# Minibinder substitutions against an HTH hxlR-type protein

A tryptophan near the target's C-terminus was the landmark of this site, touched by the first and third helices of the starting minibinder. The target was an HTH hxlR-type domain-containing protein from Eubacteriales. Every structure and binding verdict here came from computation, not experiment.

Target sequence: MKKDKEKKKKRSREETASSKSSKDLKKQAAQQEKQPIVSPKEEEKVSENADNADSLLALALSKVGGKWKLRILLALENCAQDALRYGEIKSIVSGITDMMLSQSLRELTADGLIERRQYQEIPPKVEYRLSPSAKGAVPAAQQMAEWAKTF

Starting binder and initial lead: SSAAIRMKALKKPVKSFFPFAIEMIRQNAENKGGSGKASAAEAEKLYKAFEKEIDDAFKSGNPAKLNRFEKMLKKQAKDMFS

Computed backbone of the complex, before any changes:
Amino acid sequence: MKKDKEKKKKRSREETASSKSSKDLKKQAAQQEKQPIVSPKEEEKVSENADNADSLLALALSKVGGKWKLRILLALENCAQDALRYGEIKSIVSGITDMMLSQSLRELTADGLIERRQYQEIPPKVEYRLSPSAKGAVPAAQQMAEWAKTF
Amino acid sequence: SSAAIRMKALKKPVKSFFPFAIEMIRQNAENKGGSGKASAAEAEKLYKAFEKEIDDAFKSGNPAKLNRFEKMLKKQAKDMFS
């Protein structure tokens, strides 16, 4: 019986970071993962000149914006362990569905904000950890949350 | 006025996002095969220009630029905390 081998292939494909994350710049529906192969390249057209403060803020939000990504990064920052498994992240980020979590993890991995590691052991262990480049996003999210209290 | 108070409070979260944004630019330049030295120097230039641009916008009270900042962060806060 080779059913386990085919299932392993499908899980590999699910975990891949064939990233399509730039839709979240405008709309964070997050439940429509079938669309677009939107590459990060379009966002690099943004000029780096002096009027780019708006564009830099938009770039930051294109990487971590939406309902779920900052909450996932917070879960990874606040954990006592160095890394979390998929189910642990899902448990901490209340309300997230498997579809939204899988998509968010793929996009965060593709953007280099988290690291996915699969250990060679039986059964295989997969963990996610915060990349150093993402650590600045946590304080920014906290300041935004404080600002939101002034509404 | 209450609008002025909200705009003053906006500076802190805006400034808090920029180190992260600059790191994303630096990382992207390295991933595209750019020199690590060139990308680090470019990031430092952007950091200095960013600080000046933000400080100037809040000092002058440029309403168009500050309203764009507020709109982006308000949308994000609604997406995340609603």

## 1. P13L + I54G

The predicted effect of P13L + I54G was strongly negative. In helix 1, leucine kept proline's contacts with target Q143 and W147 and added M144. In helix 2, glycine gave up a faint contact with target A53. The binder shifted and lost hydrogen bonds to target S133 and A53. Glycine may have loosened its helix, but neither substitution was isolated.

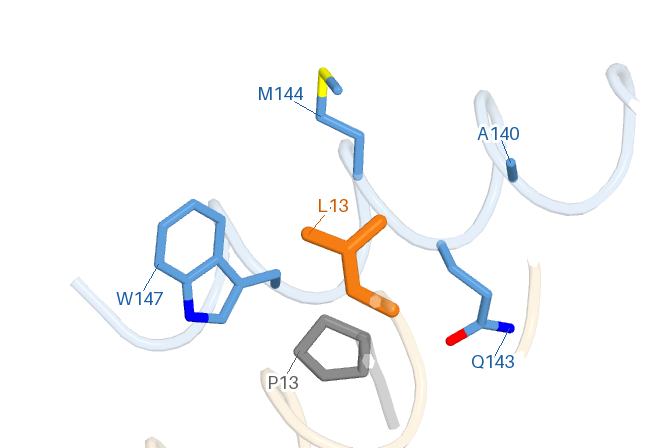
P13L near target Q143, M144 and W147, with the old binder laid onto the new pose, the old side chain gray, the new orange and target residues blue. The close-ups each come from a single predicted structure, whose polar contacts are dashed; the description keeps to bonds found in a majority of the models.

## 2. L10M + F81Y

L10M + F81Y was predicted to be neutral, leaving the current lead in place. Methionine lay against target W147 as leucine had. In helix 3, tyrosine retained target A145 but lost M144, with no evident partner for its hydroxyl.

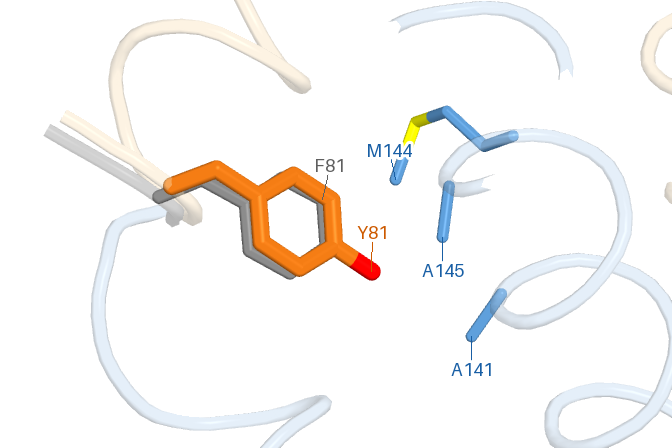
F81Y near target M144 and A145, with the old binder laid onto the new pose.

## 3. S16L + F18R

S16L + F18R had a strongly negative predicted effect. The original helix 1 residues met target A140 and Q143, and A53, L56 and L57, respectively. The variant could not be placed reliably, so crowding at position 16 and a charge facing nonpolar residues remained only possible explanations.

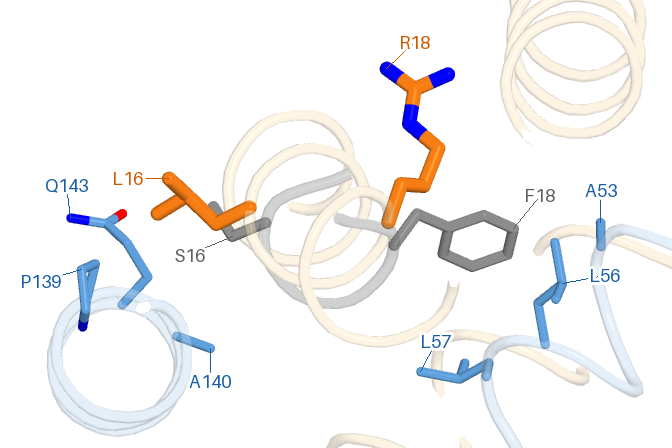
S16L + F18R with target A53, L56, L57, A140 and Q143.

## 4. D79A

For D79A the predicted effect was neutral, and the design was set aside. Aspartate in helix 3 had rested on target loop residue G66, while alanine only grazed G66 and K67. The carboxylate appeared dispensable.

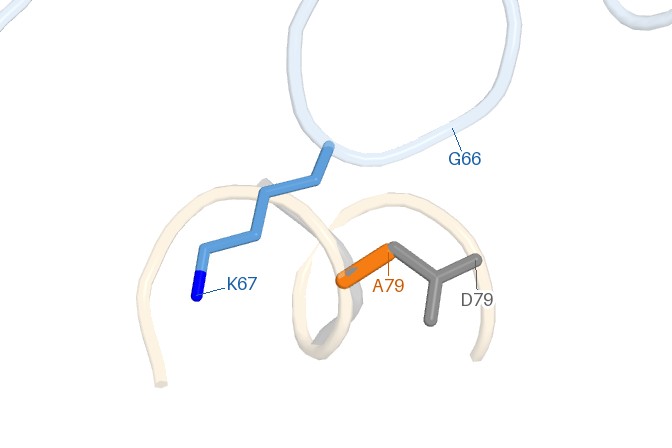
D79A beside target G66 and K67.

## 5. Q76P

Q76P was strongly negative in the prediction. Glutamine had contacted target L61, G65 and M144 and hydrogen-bonded to the G66 backbone. No dependable complex emerged with proline, which cannot donate a hydrogen bond and probably distorted helix 3.

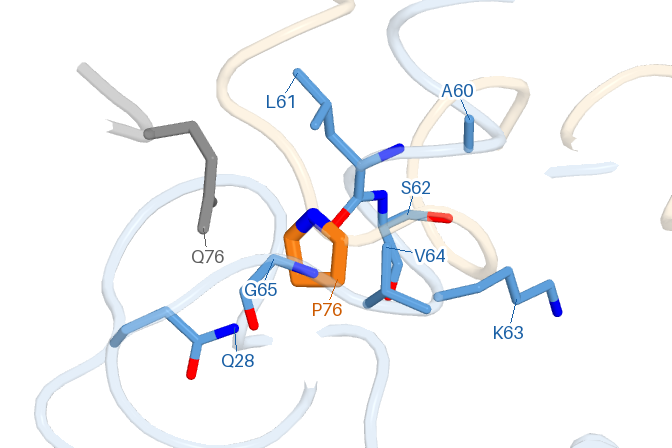
Q76P near target L61, V64 and G65, with the variant laid onto the earlier pose.

## 6. L73F

The predicted effect of L73F was negative. The ring in helix 3 kept target L57, L61 and W147 and reached M144, but binder F17 lost target L57, and binder M24 lost target K63 and S133. The extra bulk may have displaced helix 1.

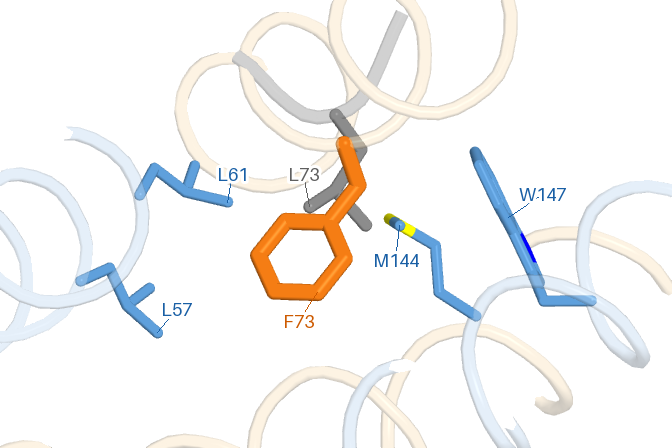
L73F among target L57, L61, M144 and W147.

## 7. S16A + D79A

S16A + D79A had a positive predicted effect and became the current lead. Binder A16 kept serine's contacts with target A140 and Q143, A79 skimmed target G66 and K67, and binder R6 gained a backbone hydrogen bond to target W147. Because D79A alone had been neutral and had also produced that bond, S16A was the likelier contributor. Alanine favors helices and plausibly suited nonpolar A140 better.

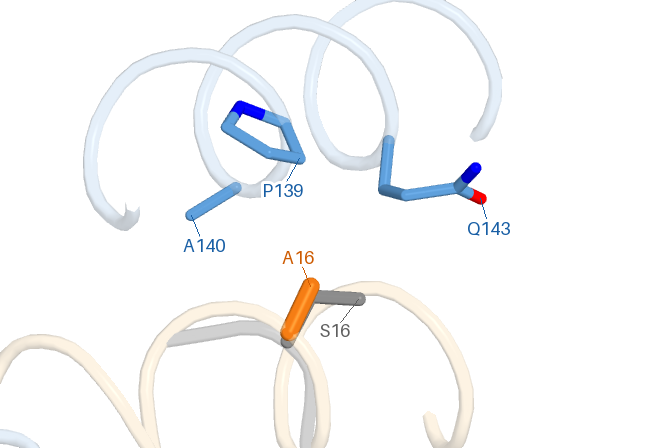
S16A beside target P139, A140 and Q143.

## 8. I54M

With I54M, the predicted effect was strongly negative. Isoleucine sat against target A53 in the current lead, whereas methionine found no lasting contact. Binder E53 also lost its hydrogen bond to target A53, and binder F50 lost target L56, suggesting that the branched side chain helped seat helix 2.

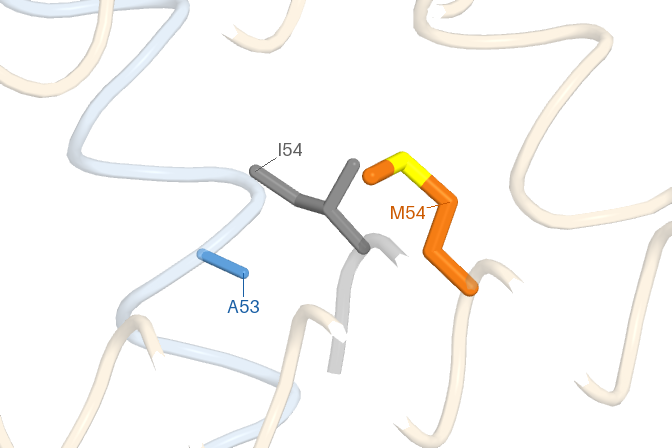
I54M near target A53.

## 9. A21M + E70K

A21M + E70K gave a negative predicted effect. In helix 1, methionine added target L59 to alanine's L56 and A60, while binder I25 lost L59 and binder F20 lost target K63, perhaps through crowding. Lysine in helix 3 kept target W147 but reversed the charge, so either substitution could have been responsible.

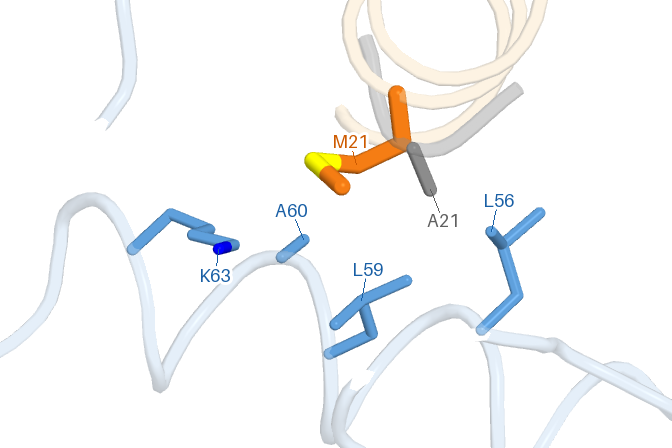
A21M among target L56, L59, A60 and K63.

## 10. A9L

A9L came out neutral in the prediction and was not kept. Both side chains only brushed target W147 and T150, so this helix 1 position seemed too peripheral to reward a larger hydrophobic group.

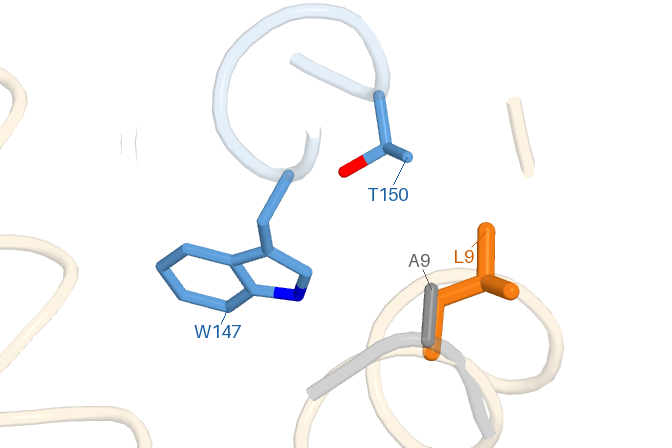
A9L near target W147 and T150.

## 11. F18L

The predicted effect of F18L was positive, and it joined S16A + D79A in the current lead. Leucine contacted target L56 as phenylalanine had, while binder F17 lost target A60. The contacts did not explain the gain, though a smaller, helix-friendly side chain may have fitted more easily.

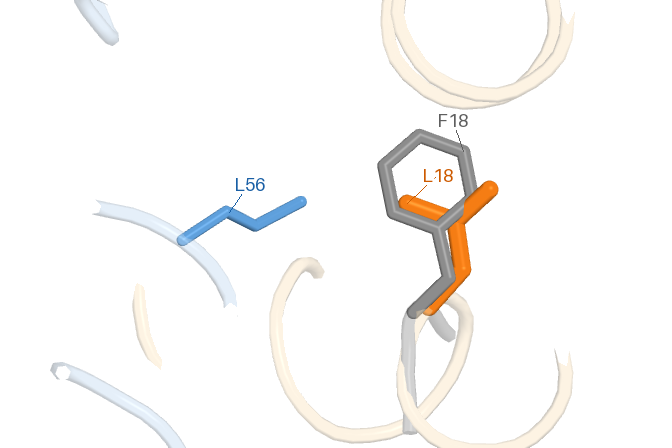
F18L beside target L56.

## 12. F69W

F69W had a neutral predicted effect and was not adopted. Tryptophan in helix 3 kept target A53 and D54, reached L57 and hydrogen-bonded to D54. Binder M72 lost target D54 and binder I25 lost target L56, possibly offsetting those gains.

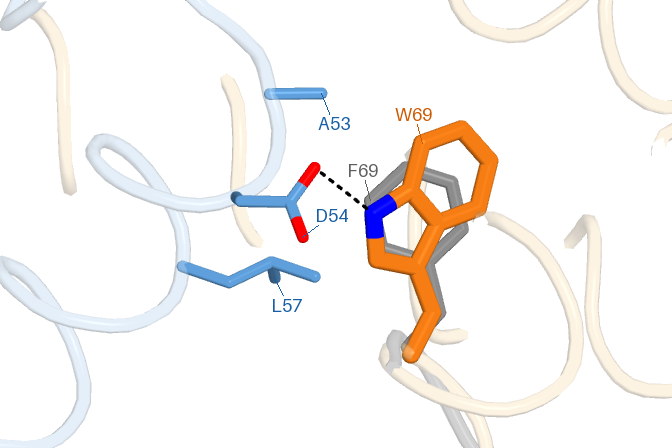
F69W with target A53, D54 and L57.

## 13. I54Y

For I54Y the predicted effect was strongly negative. Tyrosine lost isoleucine's contact with target A53, the binder shifted, and its R6 and L18 lost contacts too. Like methionine, a large ring apparently could not reproduce isoleucine's fit.

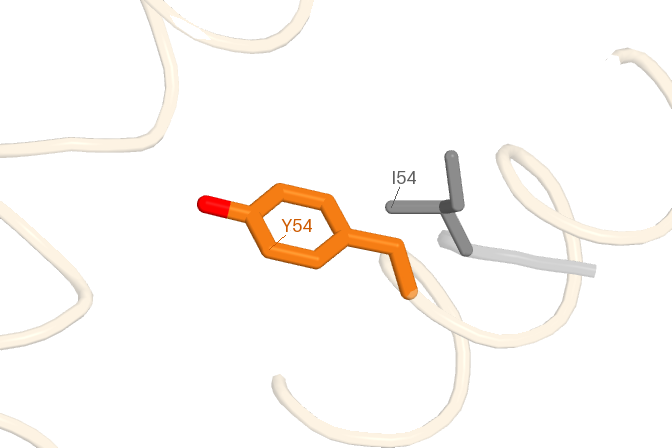
I54Y, with the old binder laid onto the new pose and no target residue near enough to draw.

## 14. G34M + F50N

G34M + F50N produced a strongly negative predicted effect. Binder loop residue G34 had no stable target contact, whereas F50 in helix 2 covered target A50, N52, A53 and L56. The variant's placement was uncertain. Losing that hydrophobic cover was a plausible cause, as was replacing a flexible loop glycine.

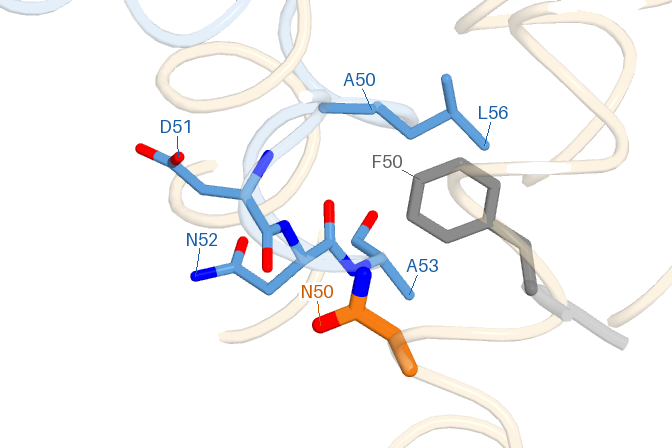
F50N near target A50, N52, A53 and L56, with the variant laid onto the earlier pose.

## 15. V14A + E23N

The predicted effect of V14A + E23N, both in helix 1, was negative. Position 14 made no steady contact in either form. Asparagine traded glutamate's packing against target S133 for hydrogen bonds to the P132 and S133 backbone. Binder L18 lost target L56 and binder F20 lost target K63, which may have outweighed the new bonds.

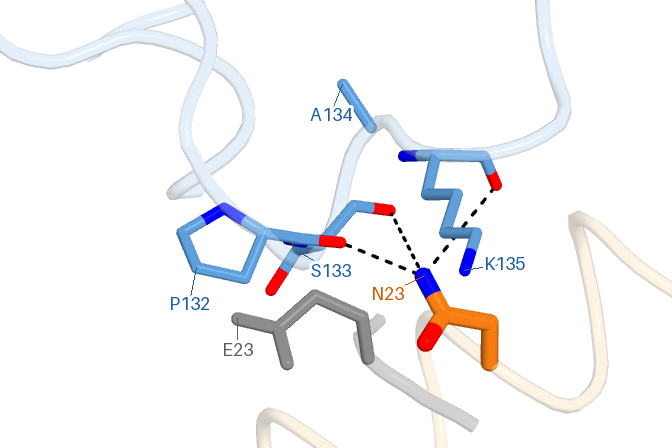
E23N beside target P132, S133, A134 and K135.

## 16. A9L + F50N

A9L + F50N was predicted to be strongly negative. No trustworthy pose showed what became of the light contacts at binder A9 or the patch beneath F50. Since A9L had been neutral on an earlier lead, suspicion fell on the small, polar asparagine, shared with design 14.

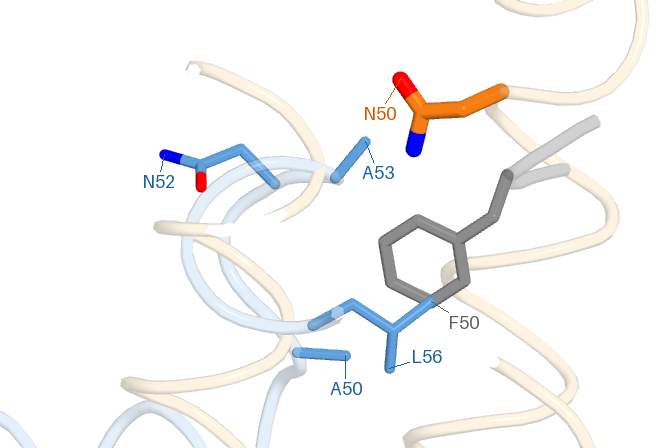
F50N by target A50, N52, A53 and L56, with the variant overlaid on the earlier pose.

## 17. E23R + E53P

E23R + E53P had a strongly negative predicted effect. Arginine kept target S133 and reached K135, a like charge. Proline lost glutamate's contacts with target N52 and A53, including the hydrogen bond to the A53 backbone. Repulsion, a disturbed helix 2 or both could have contributed.

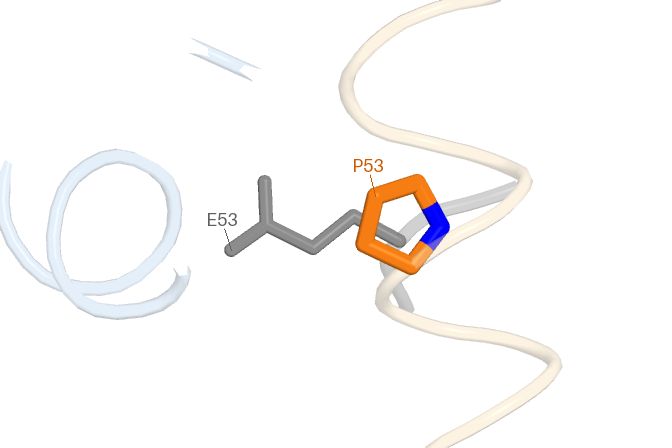
E53P, with the old binder laid onto the new pose and no target residue within drawing range.

## 18. P13W + L73I

With P13W + L73I, the predicted effect was strongly negative. Tryptophan added target L57, L61 and A140 but gave up proline's contact with W147, while isoleucine kept leucine's partners, target L57 and W147. Binder R6 and L18 lost contacts, suggesting that the bulky ring unsettled helix 1, although the substitutions were not separated.

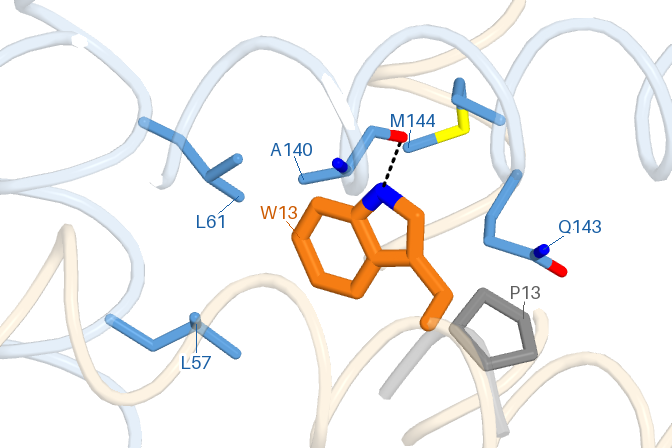
P13W among target L57, L61, A140 and M144, with the old binder laid onto the new pose.

## 19. R6Q + F50L

The predicted effect of R6Q + F50L was neutral, and the current lead stood. Glutamine kept the backbone hydrogen bond to target W147 and added a bond to the T150 backbone, but stopped packing against W147. Leucine lost target A50 yet retained N52, A53 and L56, apparently enough hydrophobic cover.

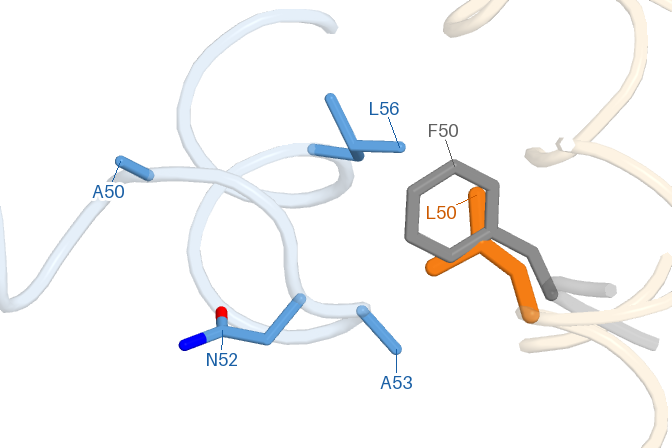
F50L with target A50, N52, A53 and L56.

## The resulting binder

The best design by prediction was design 11, carrying S16A + F18L + D79A.

Final sequence: SSAAIRMKALKKPVKAFLPFAIEMIRQNAENKGGSGKASAAEAEKLYKAFEKEIDDAFKSGNPAKLNRFEKMLKKQAKAMFS

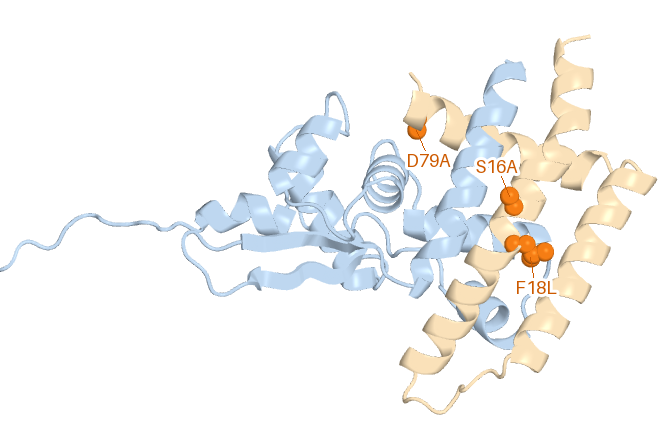
The whole final complex, with the target pale blue, the binder pale orange and side chains differing from the start as orange spheres.

## What this target wanted

The predictions favored a largely hydrophobic interface with closely matched side-chain sizes. Binder R6, L10, P13, L73 and K74 surrounded target W147. Binder F17 met target L57, L61 and M144, and binder F20 met target A60, V64 and L113, though neither ring was varied.

In helix 1, the models preferred alanine at 16 and leucine at 18. In helix 2, they favored a hydrophobic residue at 50 and isoleucine at 54, with E53 hydrogen-bonding to the target backbone. In helix 3, they preferred leucine at 73 and hydrogen-bonding glutamine at 76, while tolerating tryptophan at 69 and alanine at 79.

The predictions argued against new prolines in helices 2 and 3, asparagine at 50, replacing I54 and, less certainly, extra bulk at 13, 16 or 21. Larger side chains often gained contacts while other binder residues lost theirs, and none of those designs improved predicted binding.